# Substitutions in a minibinder against UPF0225 protein F0U47_02400

The target is UPF0225 protein F0U47_02400 from Actinomycetes.

Target sequence: MARRSCPCGSGASYDACCRPLHRGDRRAATAEQLMRSRYSAFAVHDAGYLLRTWHPATRPPSLDLDPRLAWEGLEVLATEAGGPDDVNGIVEFRAHHRTGRESGVLHEVSRFRRQGEQWLYVRGRTEMSTDRHTPETQPDPGGPRA

Starting binder sequence: QKKKYKFVLEDFSFPAANSPKTLKKIVKKRLKELDKEDKKKKKKSSSEKKNLTEFLEYLEELEKEEEEEQ

Predicted starting complex, target first:
């Protein structure tokens, strides 16, 4: 039983915010809600939810989520359409992440489509910025060849 | 040392969330799809192919570093 704030940054607990969507008790009403719920699914490693909410035409054949990755924050920057009566929506966001030696920011503009009553992720354009720390090594490969 | 990287990726969702091995599979599949689109159309995919090729090279470097860790 999760006792933490929802990763999506809504201010509610996971159990009161995204978990009902992940369990299938509710569907996202807007593109933004879907996007936030998918961010939370990445954070709790719910690959099944991610695949179920992916448009079939763009859905990957499998999803192997990296268990070492920690999601550290989500900033929704803008939306275009995507309301309860719309059939298309666009959400622009930044998502912050960290592993042991990497930290980074995804800046994504994602497109969503509603089919029936279900919002689905279609595709996005992602700018991925990563800082990687490597340990110092003794020999520099750029030295003369021995 | 600290190195900085920046990539622009089309048709990806949360690329950092996947392991490098999985990302390589996705990128290679997308490059094959872009080859088919190039035969149909002659735009757009050439810059996306460059971006994906750079990203693939990065992923290969990550695998080498993991194999060299002891």
């Amino acid at each position: 039983m999760a006792r933490r704030s929802c990763p999506c940054g809504s201010g509610a607990s996971y159990d009161a915010c995204c978990r009902p969507l992940h369990r299938g008790d509710r569907r996202a009403a807007t593109a933004e809600q879907l996007m936030r719920s998918r961010y939370s699914a990445f954070a709790v490693h719910d690959a099944g939810y991610l695949l179920r909410t992916w448009h079939p035409a763009t859905r990957p054949p499998s999803l192997d989520l990296d268990p070492r990755l920690a999601w550290e924050g989500l900033e929704v920057l803008a939306t275009e359409a995507g309301g309860p009566d719309d059939v298309n929506g666009i959400v622009e966001f930044r998502a912050h992440h960290r592993t042991g030696r990497e930290s980074g920011v995804l800046h994504e503009v994602s497109r969503f489509r509603r089919q029936g009553e279900q919002w689905l992720y279609v595709r996005g354009r992602t700018e991925m910025s990563t800082d990687r720390h490597t340990p110092e090594t003794q020999p520099d490969p750029g030295g003369p060849r021995a | 040392q600290k190195k900085k990287y920046k990539f622009v990726l089309e048709d990806f969702s949360f690329p950092a969330a996947n392991s490098p091995k999985t990302l390589k599979k996705i990128v290679k599949k997308r490059l094959k799809e872009l080859d088919k689109e190039d035969k149909k159309k002659k735009k757009k995919s050439s810059s996306e192919k460059k971006n994906l090729t750079e990203f693939l090279e990065y992923l290969e470097e990550l695998e080498k570093e993991e194999e060299e860790e002891q």

All structures here are computed, so every effect on binding is a prediction, not a measurement.

## Mutant 1

Problem: How does the starting binder fare with loop substitutions N18Q and K41D?

Solution: It comes out ahead in the prediction and becomes the working design. Binder Asn18 only grazes target Leu63, Asp64 and Asp66, whereas the longer Gln18 packs against Leu63. Position 41 has no steady contact either way, so Gln18 is the likelier cause.

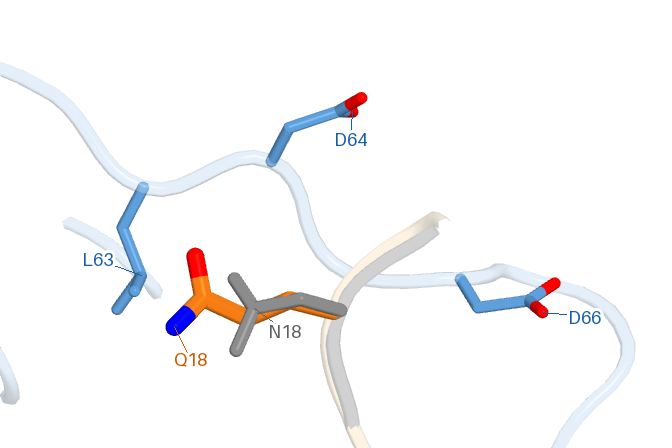
N18Q beside target Leu63, Asp64 and Asp66, with the old side chain gray, the new one orange and target residues blue. The close-ups each come from a single predicted structure, whose polar contacts are dashed; the discussion ignores those that don't recur across predictions.

## Mutant 2

Problem: What follows from K2R, Y5R and V8R in the binder's strand, plus L62K in its second helix?

Solution: The prediction puts this mutant ahead, and all four substitutions carry forward. Binder Arg2, Arg8 and Lys62 form salt bridges with target Asp131, Glu127 and Glu102, respectively. Together these may outweigh two salt bridges lost elsewhere and the like charge that binder Arg5 brings near target Arg132.

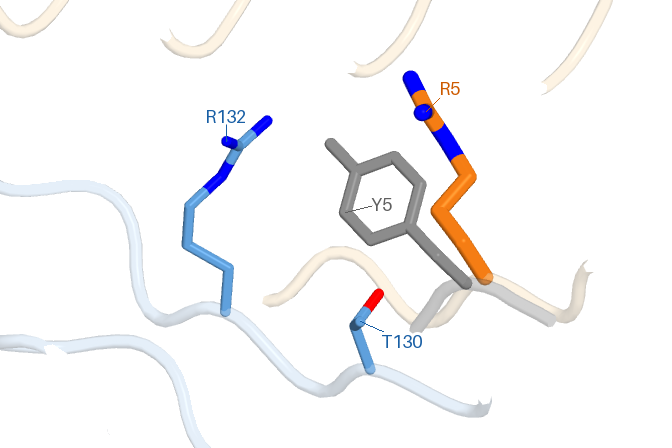
Y5R near target Thr130 and Arg132.

## Mutant 3

Problem: What do A16L and S19R in the loop do alongside S47A in the second helix?

Solution: The mutant comes out level in the prediction, so the working design stays. Binder Leu16 touches target His97 and Met128, as alanine does, and position 47 makes no steady contact. Binder Arg19 adds a salt bridge to target Asp64, without a net gain.

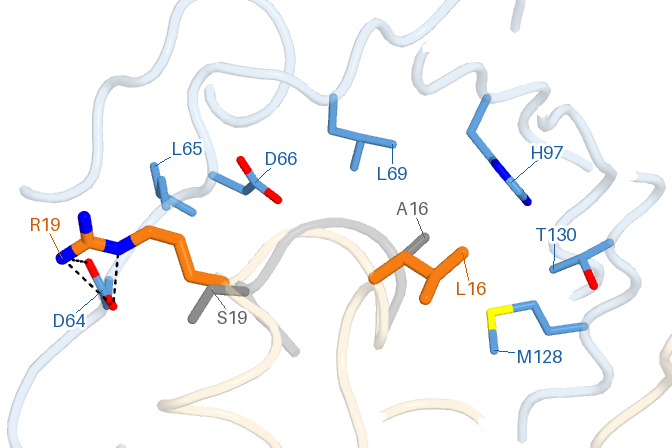
A16L and S19R near target Asp64, Asp66, His97 and Met128.

## Mutant 4

Problem: How does the binder respond to F7K in the strand and A17D in the loop?

Solution: It falls far behind in the prediction, with no reliable bound structure. In the working design, Phe7 packs against target Met128 and Ala17 against target Phe42. Charges probably suit these nonpolar surfaces poorly, and binder Asp17 might also repel target Asp66.

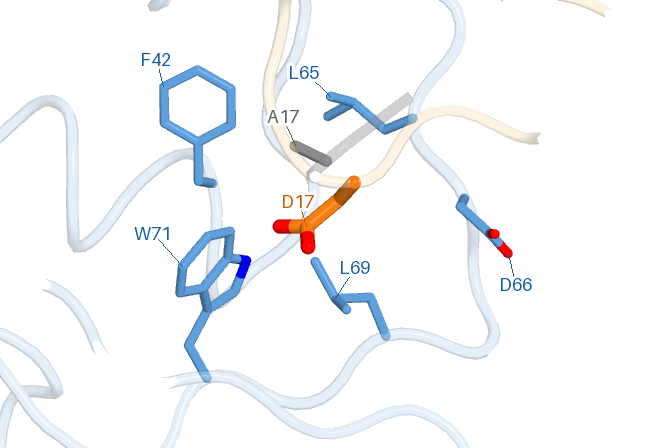
A17D overlaid on the working design's pose, near target Phe42, Asp66 and Trp71.

## Mutant 5

Problem: What happens with F14N in the loop and S45Y in the second helix?

Solution: This pair lands far behind in the prediction and cannot be placed confidently. Binder Phe14 fills a pocket of target Tyr39, Phe42, Trp71, Phe93, Ala95 and Leu106, which a small, polar asparagine would fill poorly. Binder Ser45 has no steady contact, making F14N the main suspect.

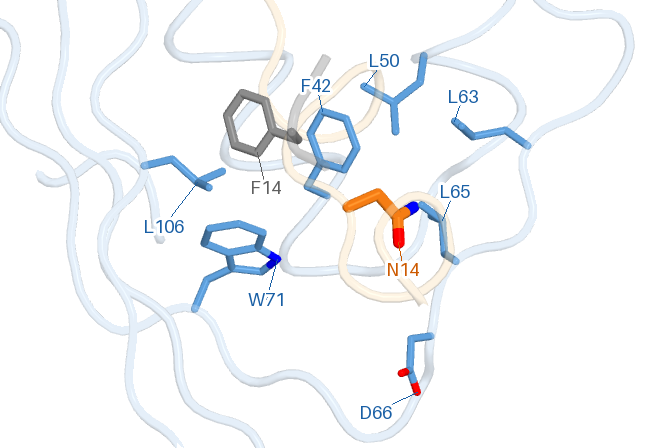
F14N overlaid on the working design's pose, near target Phe42, Trp71 and Leu106.

## Mutant 6

Problem: Where do L9F in the strand, S19R in the loop and E66L in the second helix leave the binder?

Solution: It comes out ahead in the prediction and replaces the working design. Binder Phe9 adds packing against target Met128, and Arg19 forms a salt bridge with target Asp64. Binder Leu66 gives up a salt bridge to target Arg68 but packs against Arg68 and Thr99, removing a like charge near target Asp66. S19R brought no net gain in mutant 3, hinting that the other two matter, though none is isolated.

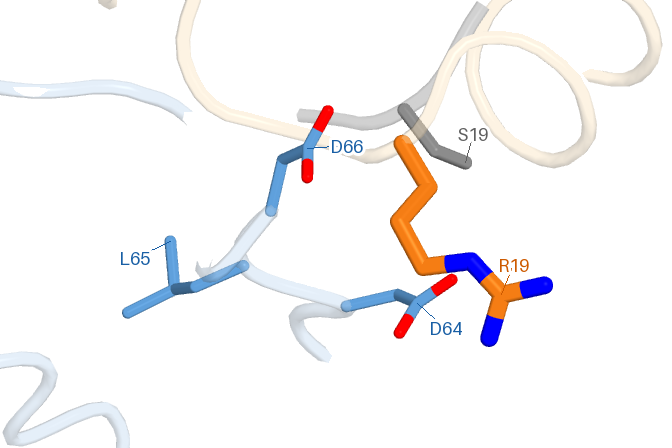
S19R beside target Asp64, Leu65 and Asp66.

## Mutant 7

Problem: What is the effect of K6T in the strand with A16L in the loop?

Solution: The prediction is essentially unchanged, and neither is kept. Binder Thr6 gains a hydrogen bond to target Ser129, while Leu16 retains target Met128 but loses His97. Binder Asp11 also loses its bonds to target Arg123 and Gly124, so gains and losses may cancel.

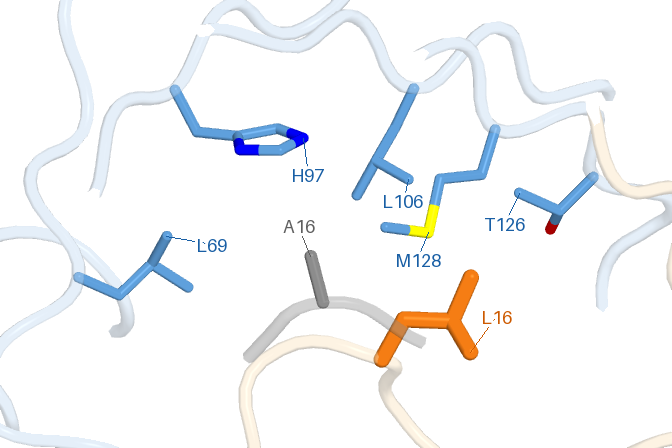
A16L near target His97, Leu106 and Met128.

## Mutant 8

Problem: How do loop substitutions D11K, A16I and A17K fare with E69L near the binder's end?

Solution: They come out far behind in the prediction, without a dependable pose. Binder Lys11 would replace a salt bridge to target Arg123 with repulsion, and Lys17 would bring charge against target Phe42. Either could be responsible, as could the branched Ile16; binder Glu69 has little contact to lose.

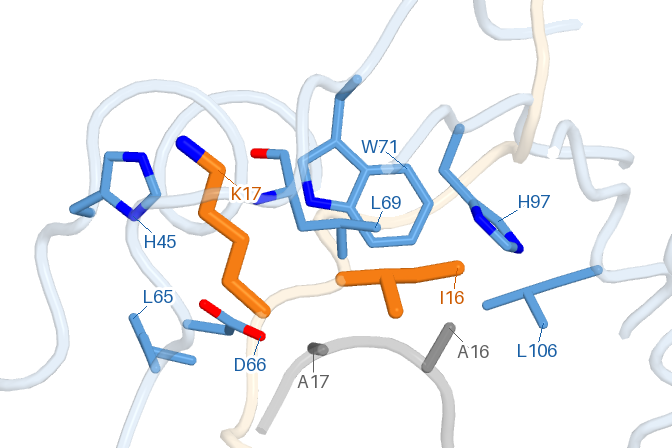
A17K and A16I overlaid on the working design's pose, near target Trp71, His97 and Leu106.

## Mutant 9

Problem: What comes of T53E and E68K, both in the binder's second helix?

Solution: The prediction shows a tie, and the working design stands. Neither position steadily touches the target before or after, which probably explains why their charges matter little.

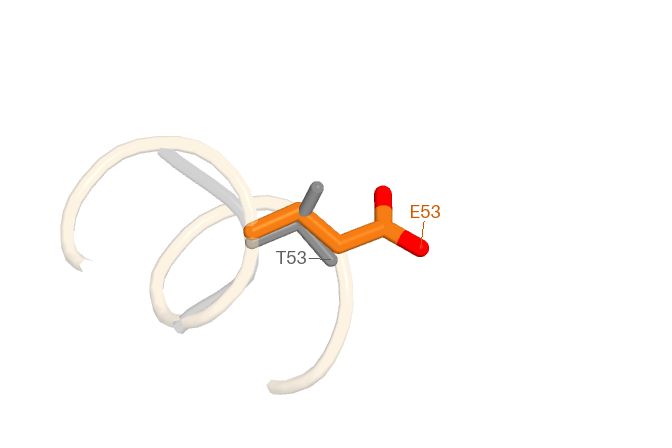
T53E, with no target residue close enough to draw.

## Mutant 10

Problem: How does the binder do with K4L, R5Q and R8Y in the strand and F12W just beyond it?

Solution: It comes out about even in the prediction and is not adopted. Binder Leu4 still packs against target Asp131, and Gln5 keeps the backbone bond to target Thr130. Binder Tyr8 trades a salt bridge with target Glu127 for a hydrogen bond, while binder Lys6 takes up that bridge. Binder Trp12 adds a backbone hydrogen bond to target Thr126. Strand pairing uses the backbone, which may explain this tolerance.

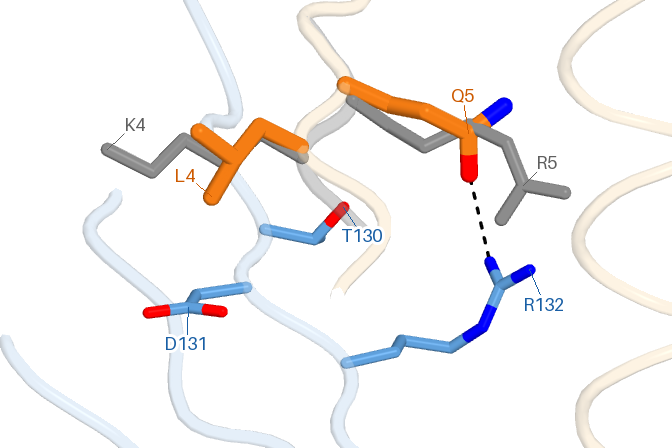
R5Q and K4L along target Thr130, Asp131 and Arg132.

## Mutant 11

Problem: What results from F7L in the strand with D11Y, F12Y and A17T in the loop?

Solution: The mutant trails in the prediction and is dropped. Binder Leu7 keeps its backbone bond to target Met128, and Tyr12 remains marginal, but Tyr11 loses the bonds to target Arg123 and Gly124. Binder Thr17 reaches target Trp71 while Phe14 loses target Tyr39, perhaps a sign of crowding at the pocket.

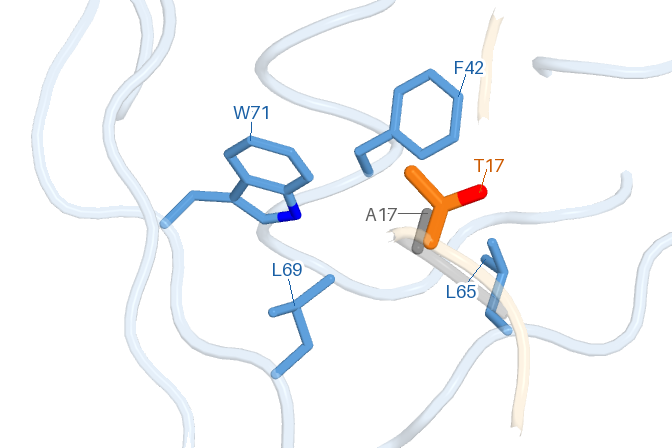
A17T near target Phe42, Leu69 and Trp71.

## Mutant 12

Problem: What do P20K in the first helix and E65D in the second do?

Solution: They leave the binder far behind in the prediction, with no trustworthy pose. The shorter binder Asp65 may miss the salt bridge that Glu65 makes with target Arg132. Binder Pro20 only brushes target Asp66 but might help shape the backbone. Contacts alone do not explain so large a drop.

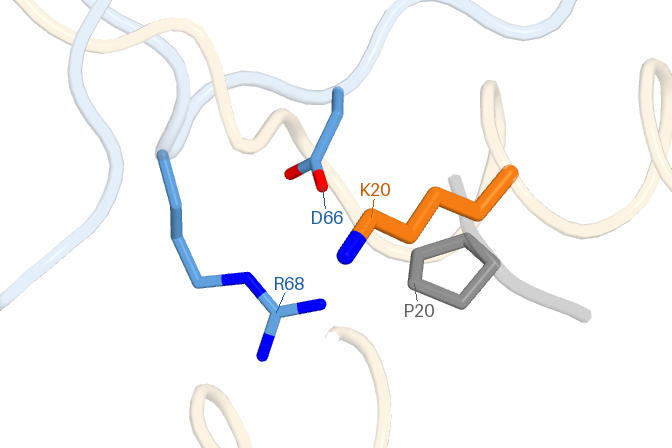
P20K overlaid on the working design's pose, near target Asp66 and Arg68.

## Mutant 13

Problem: How does the loop respond to F14L and R19V?

Solution: The prediction places this mutant far behind and finds no convincing complex. Binder Leu14 is hydrophobic but lacks phenylalanine's broad ring, so it may underfill the aromatic pocket. Binder Val19 also cannot form the salt bridge to target Asp64, so the blame may be shared.

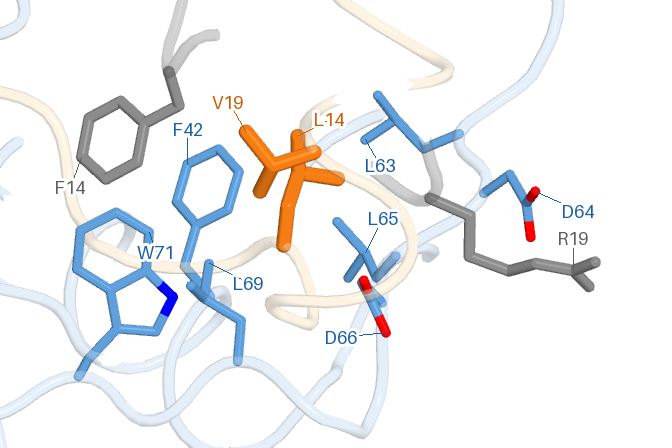
F14L and R19V overlaid on the working design's pose, near target Phe42, Asp64 and Trp71.

## Mutant 14

Problem: What happens when strand substitutions K3Q and E10R join Q18L in the loop and K62E in the second helix?

Solution: The combination finishes far behind in the prediction. Binder Gln3 keeps its backbone bond to target Arg132, but Arg10 loses the salt bridge to target Arg125, and Glu62 sits near the like-charged target Glu102. Binder Leu18 loses glutamine's packing and its hydrogen bond to the backbone of target Asp64. These costs plausibly add up.

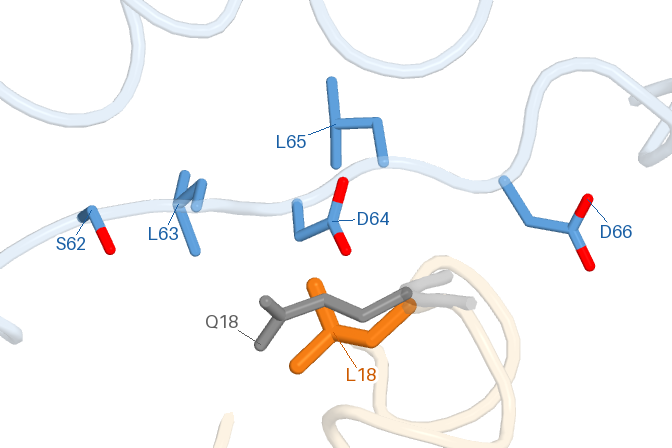
Q18L beside target Leu63, Asp64 and Asp66.

## Mutant 15

Problem: How does the binder fare with E10L in the strand, F14I in the loop, and F55I and L66I in the second helix?

Solution: It comes out far behind in the prediction, and its placement is uncertain. The binder gives up the Phe14 ring in the pocket, the Phe55 ring against target Met128 and the Glu10 salt bridge to target Arg125. Binder Ile66 may also fit differently against target Thr99. No single cause is isolated.

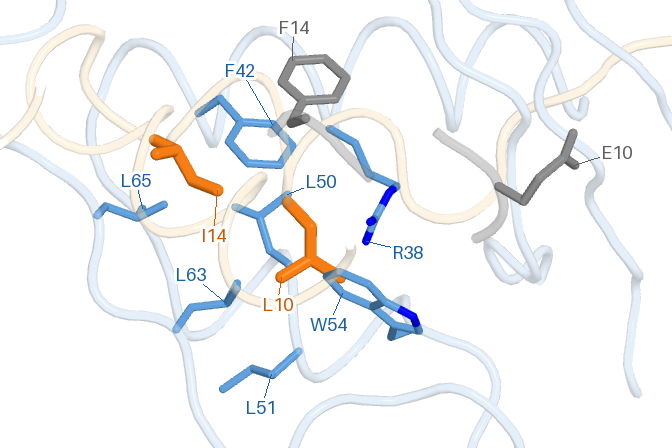
F14I and E10L overlaid on the working design's pose, with target Phe42, Trp54 and Leu63.

## Mutant 16

Problem: What follows from Q1L at the strand's start and S13I, A17W and R19A in the loop?

Solution: In the prediction, this mutant falls behind. Binder Leu1 keeps its backbone bond to target Thr134, but Ile13 loses target Trp54 and Tyr121, and Ala19 loses the salt bridge to target Asp64. Binder Trp17 packs against target Phe42, Trp71 and Leu106 while Phe14 loses target Tyr39 and Phe42, suggesting that the two rings compete.

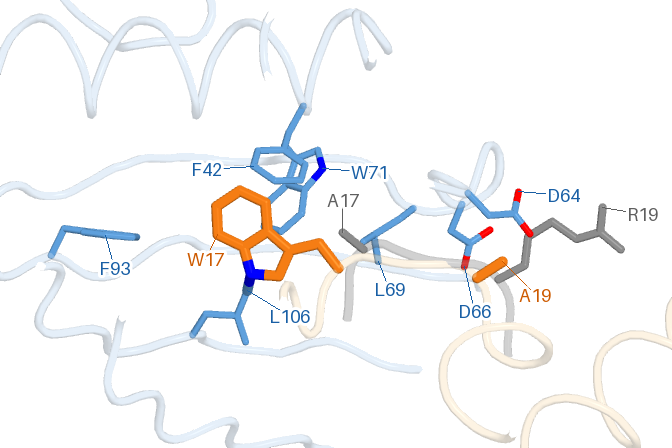
A17W and R19A near target Phe42, Asp64 and Trp71.

## Mutant 17

Problem: What do E10W in the strand, Q18L in the loop and P20W in the first helix achieve?

Solution: They put the binder behind in the prediction. Binder Trp10 packs against target Arg125 without glutamate's salt bridge, and Leu18 again loses its hold on target Leu63 and Asp64. New packing between binder Trp20 and target Arg68 apparently does not compensate.

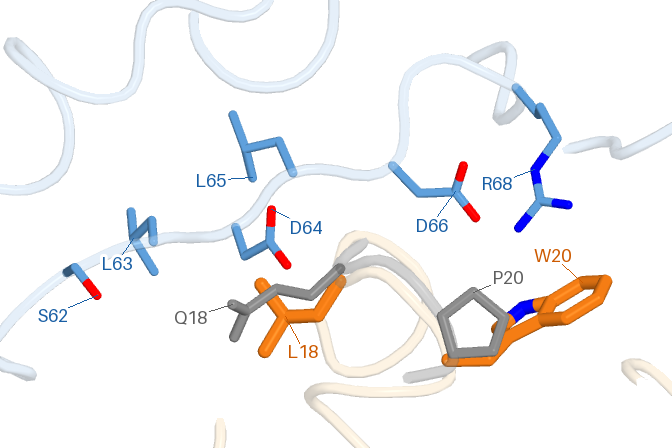
Q18L and P20W near target Leu63, Asp64 and Arg68.

## Mutant 18

Problem: How do F7L, F9Q and E10M in the strand combine with F14L in the loop?

Solution: The result is far behind in the prediction, with no credible pose. The binder loses the Phe9 ring against target Met128, the Glu10 salt bridge to target Arg125 and the Phe14 ring in the pocket. F7L retained a pose in mutant 11, whereas every replacement of Phe14 has accompanied the loss of one.

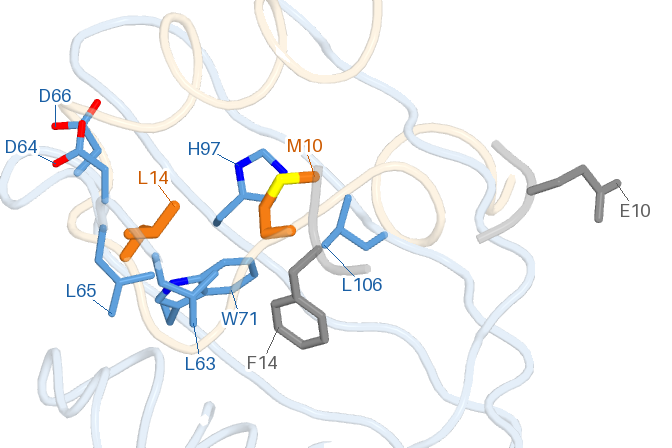
E10M and F14L overlaid on the working design's pose, with target Trp71, His97 and Leu106.

## Mutant 19

Problem: What comes of P15T, A17W, Q18Y and R19Y, all in the loop?

Solution: This mutant comes out far behind in the prediction. Binder Thr15 loses proline's packing against target Leu106, Thr126 and Met128. Binder Trp17 and Tyr18 add hydrophobic contacts, but the backbone bond to target Asp66 disappears, and Tyr19 cannot form a salt bridge with target Asp64. The added bulk probably disturbs the loop's fit.

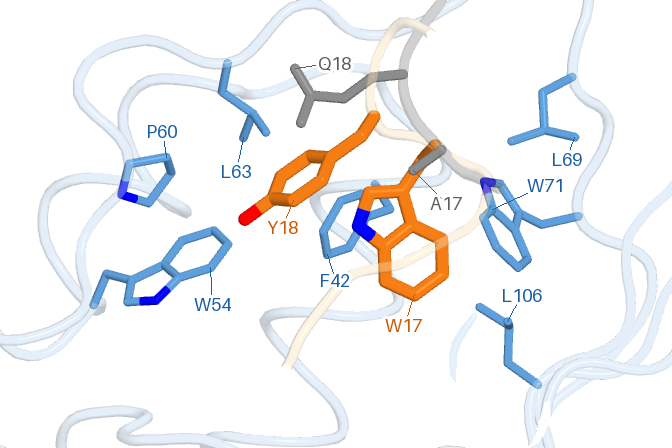
A17W and Q18Y near target Phe42, Trp54, Leu63 and Trp71.

## What the predictions favor

Mutant 6, which carries the substitutions of mutants 1 and 2, is the best design overall and comes out far ahead of the start in the prediction.

Final binder sequence: QRKKRKFRFEDFSFPAAQRPKTLKKIVKKRLKELDKEDKKDKKKSSSEKKNLTEFLEYLEEKEKELEEEQ

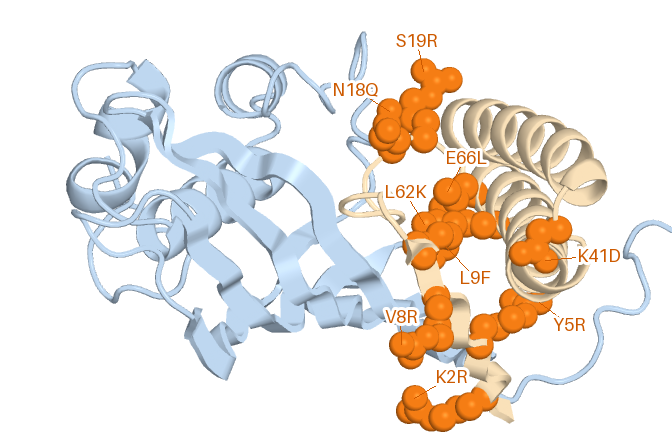
The final complex, with the target pale blue, the binder pale orange and side chains that differ from the start as orange spheres.

The predictions favor a binder strand paired with the target from Gly124 to Thr134, followed by a loop that seats Phe14 in the aromatic pocket. Around it, they favor binder Pro15, a small Ser13 and Ala17, and Gln18 and Arg19 against target Leu63 and Asp64. Binder Phe9 and Phe55 supply rings against target Met128, and Leu66 packs against target Arg68 and Thr99.

Complementary charges appear useful: basic binder residues at 2 and 8 for target Asp131 and Glu127, and acidic ones at 10, 11 and 65 for target Arg125, Arg123 and Arg132. Binder positions 4 to 6, 8, 53 and 68 tolerate the changes tried.

Although every mutant combines substitutions, the predictions argue against replacing binder Phe14, putting bulk or charge at 17, or placing like charges opposite target Arg123, Arg125 and Glu102.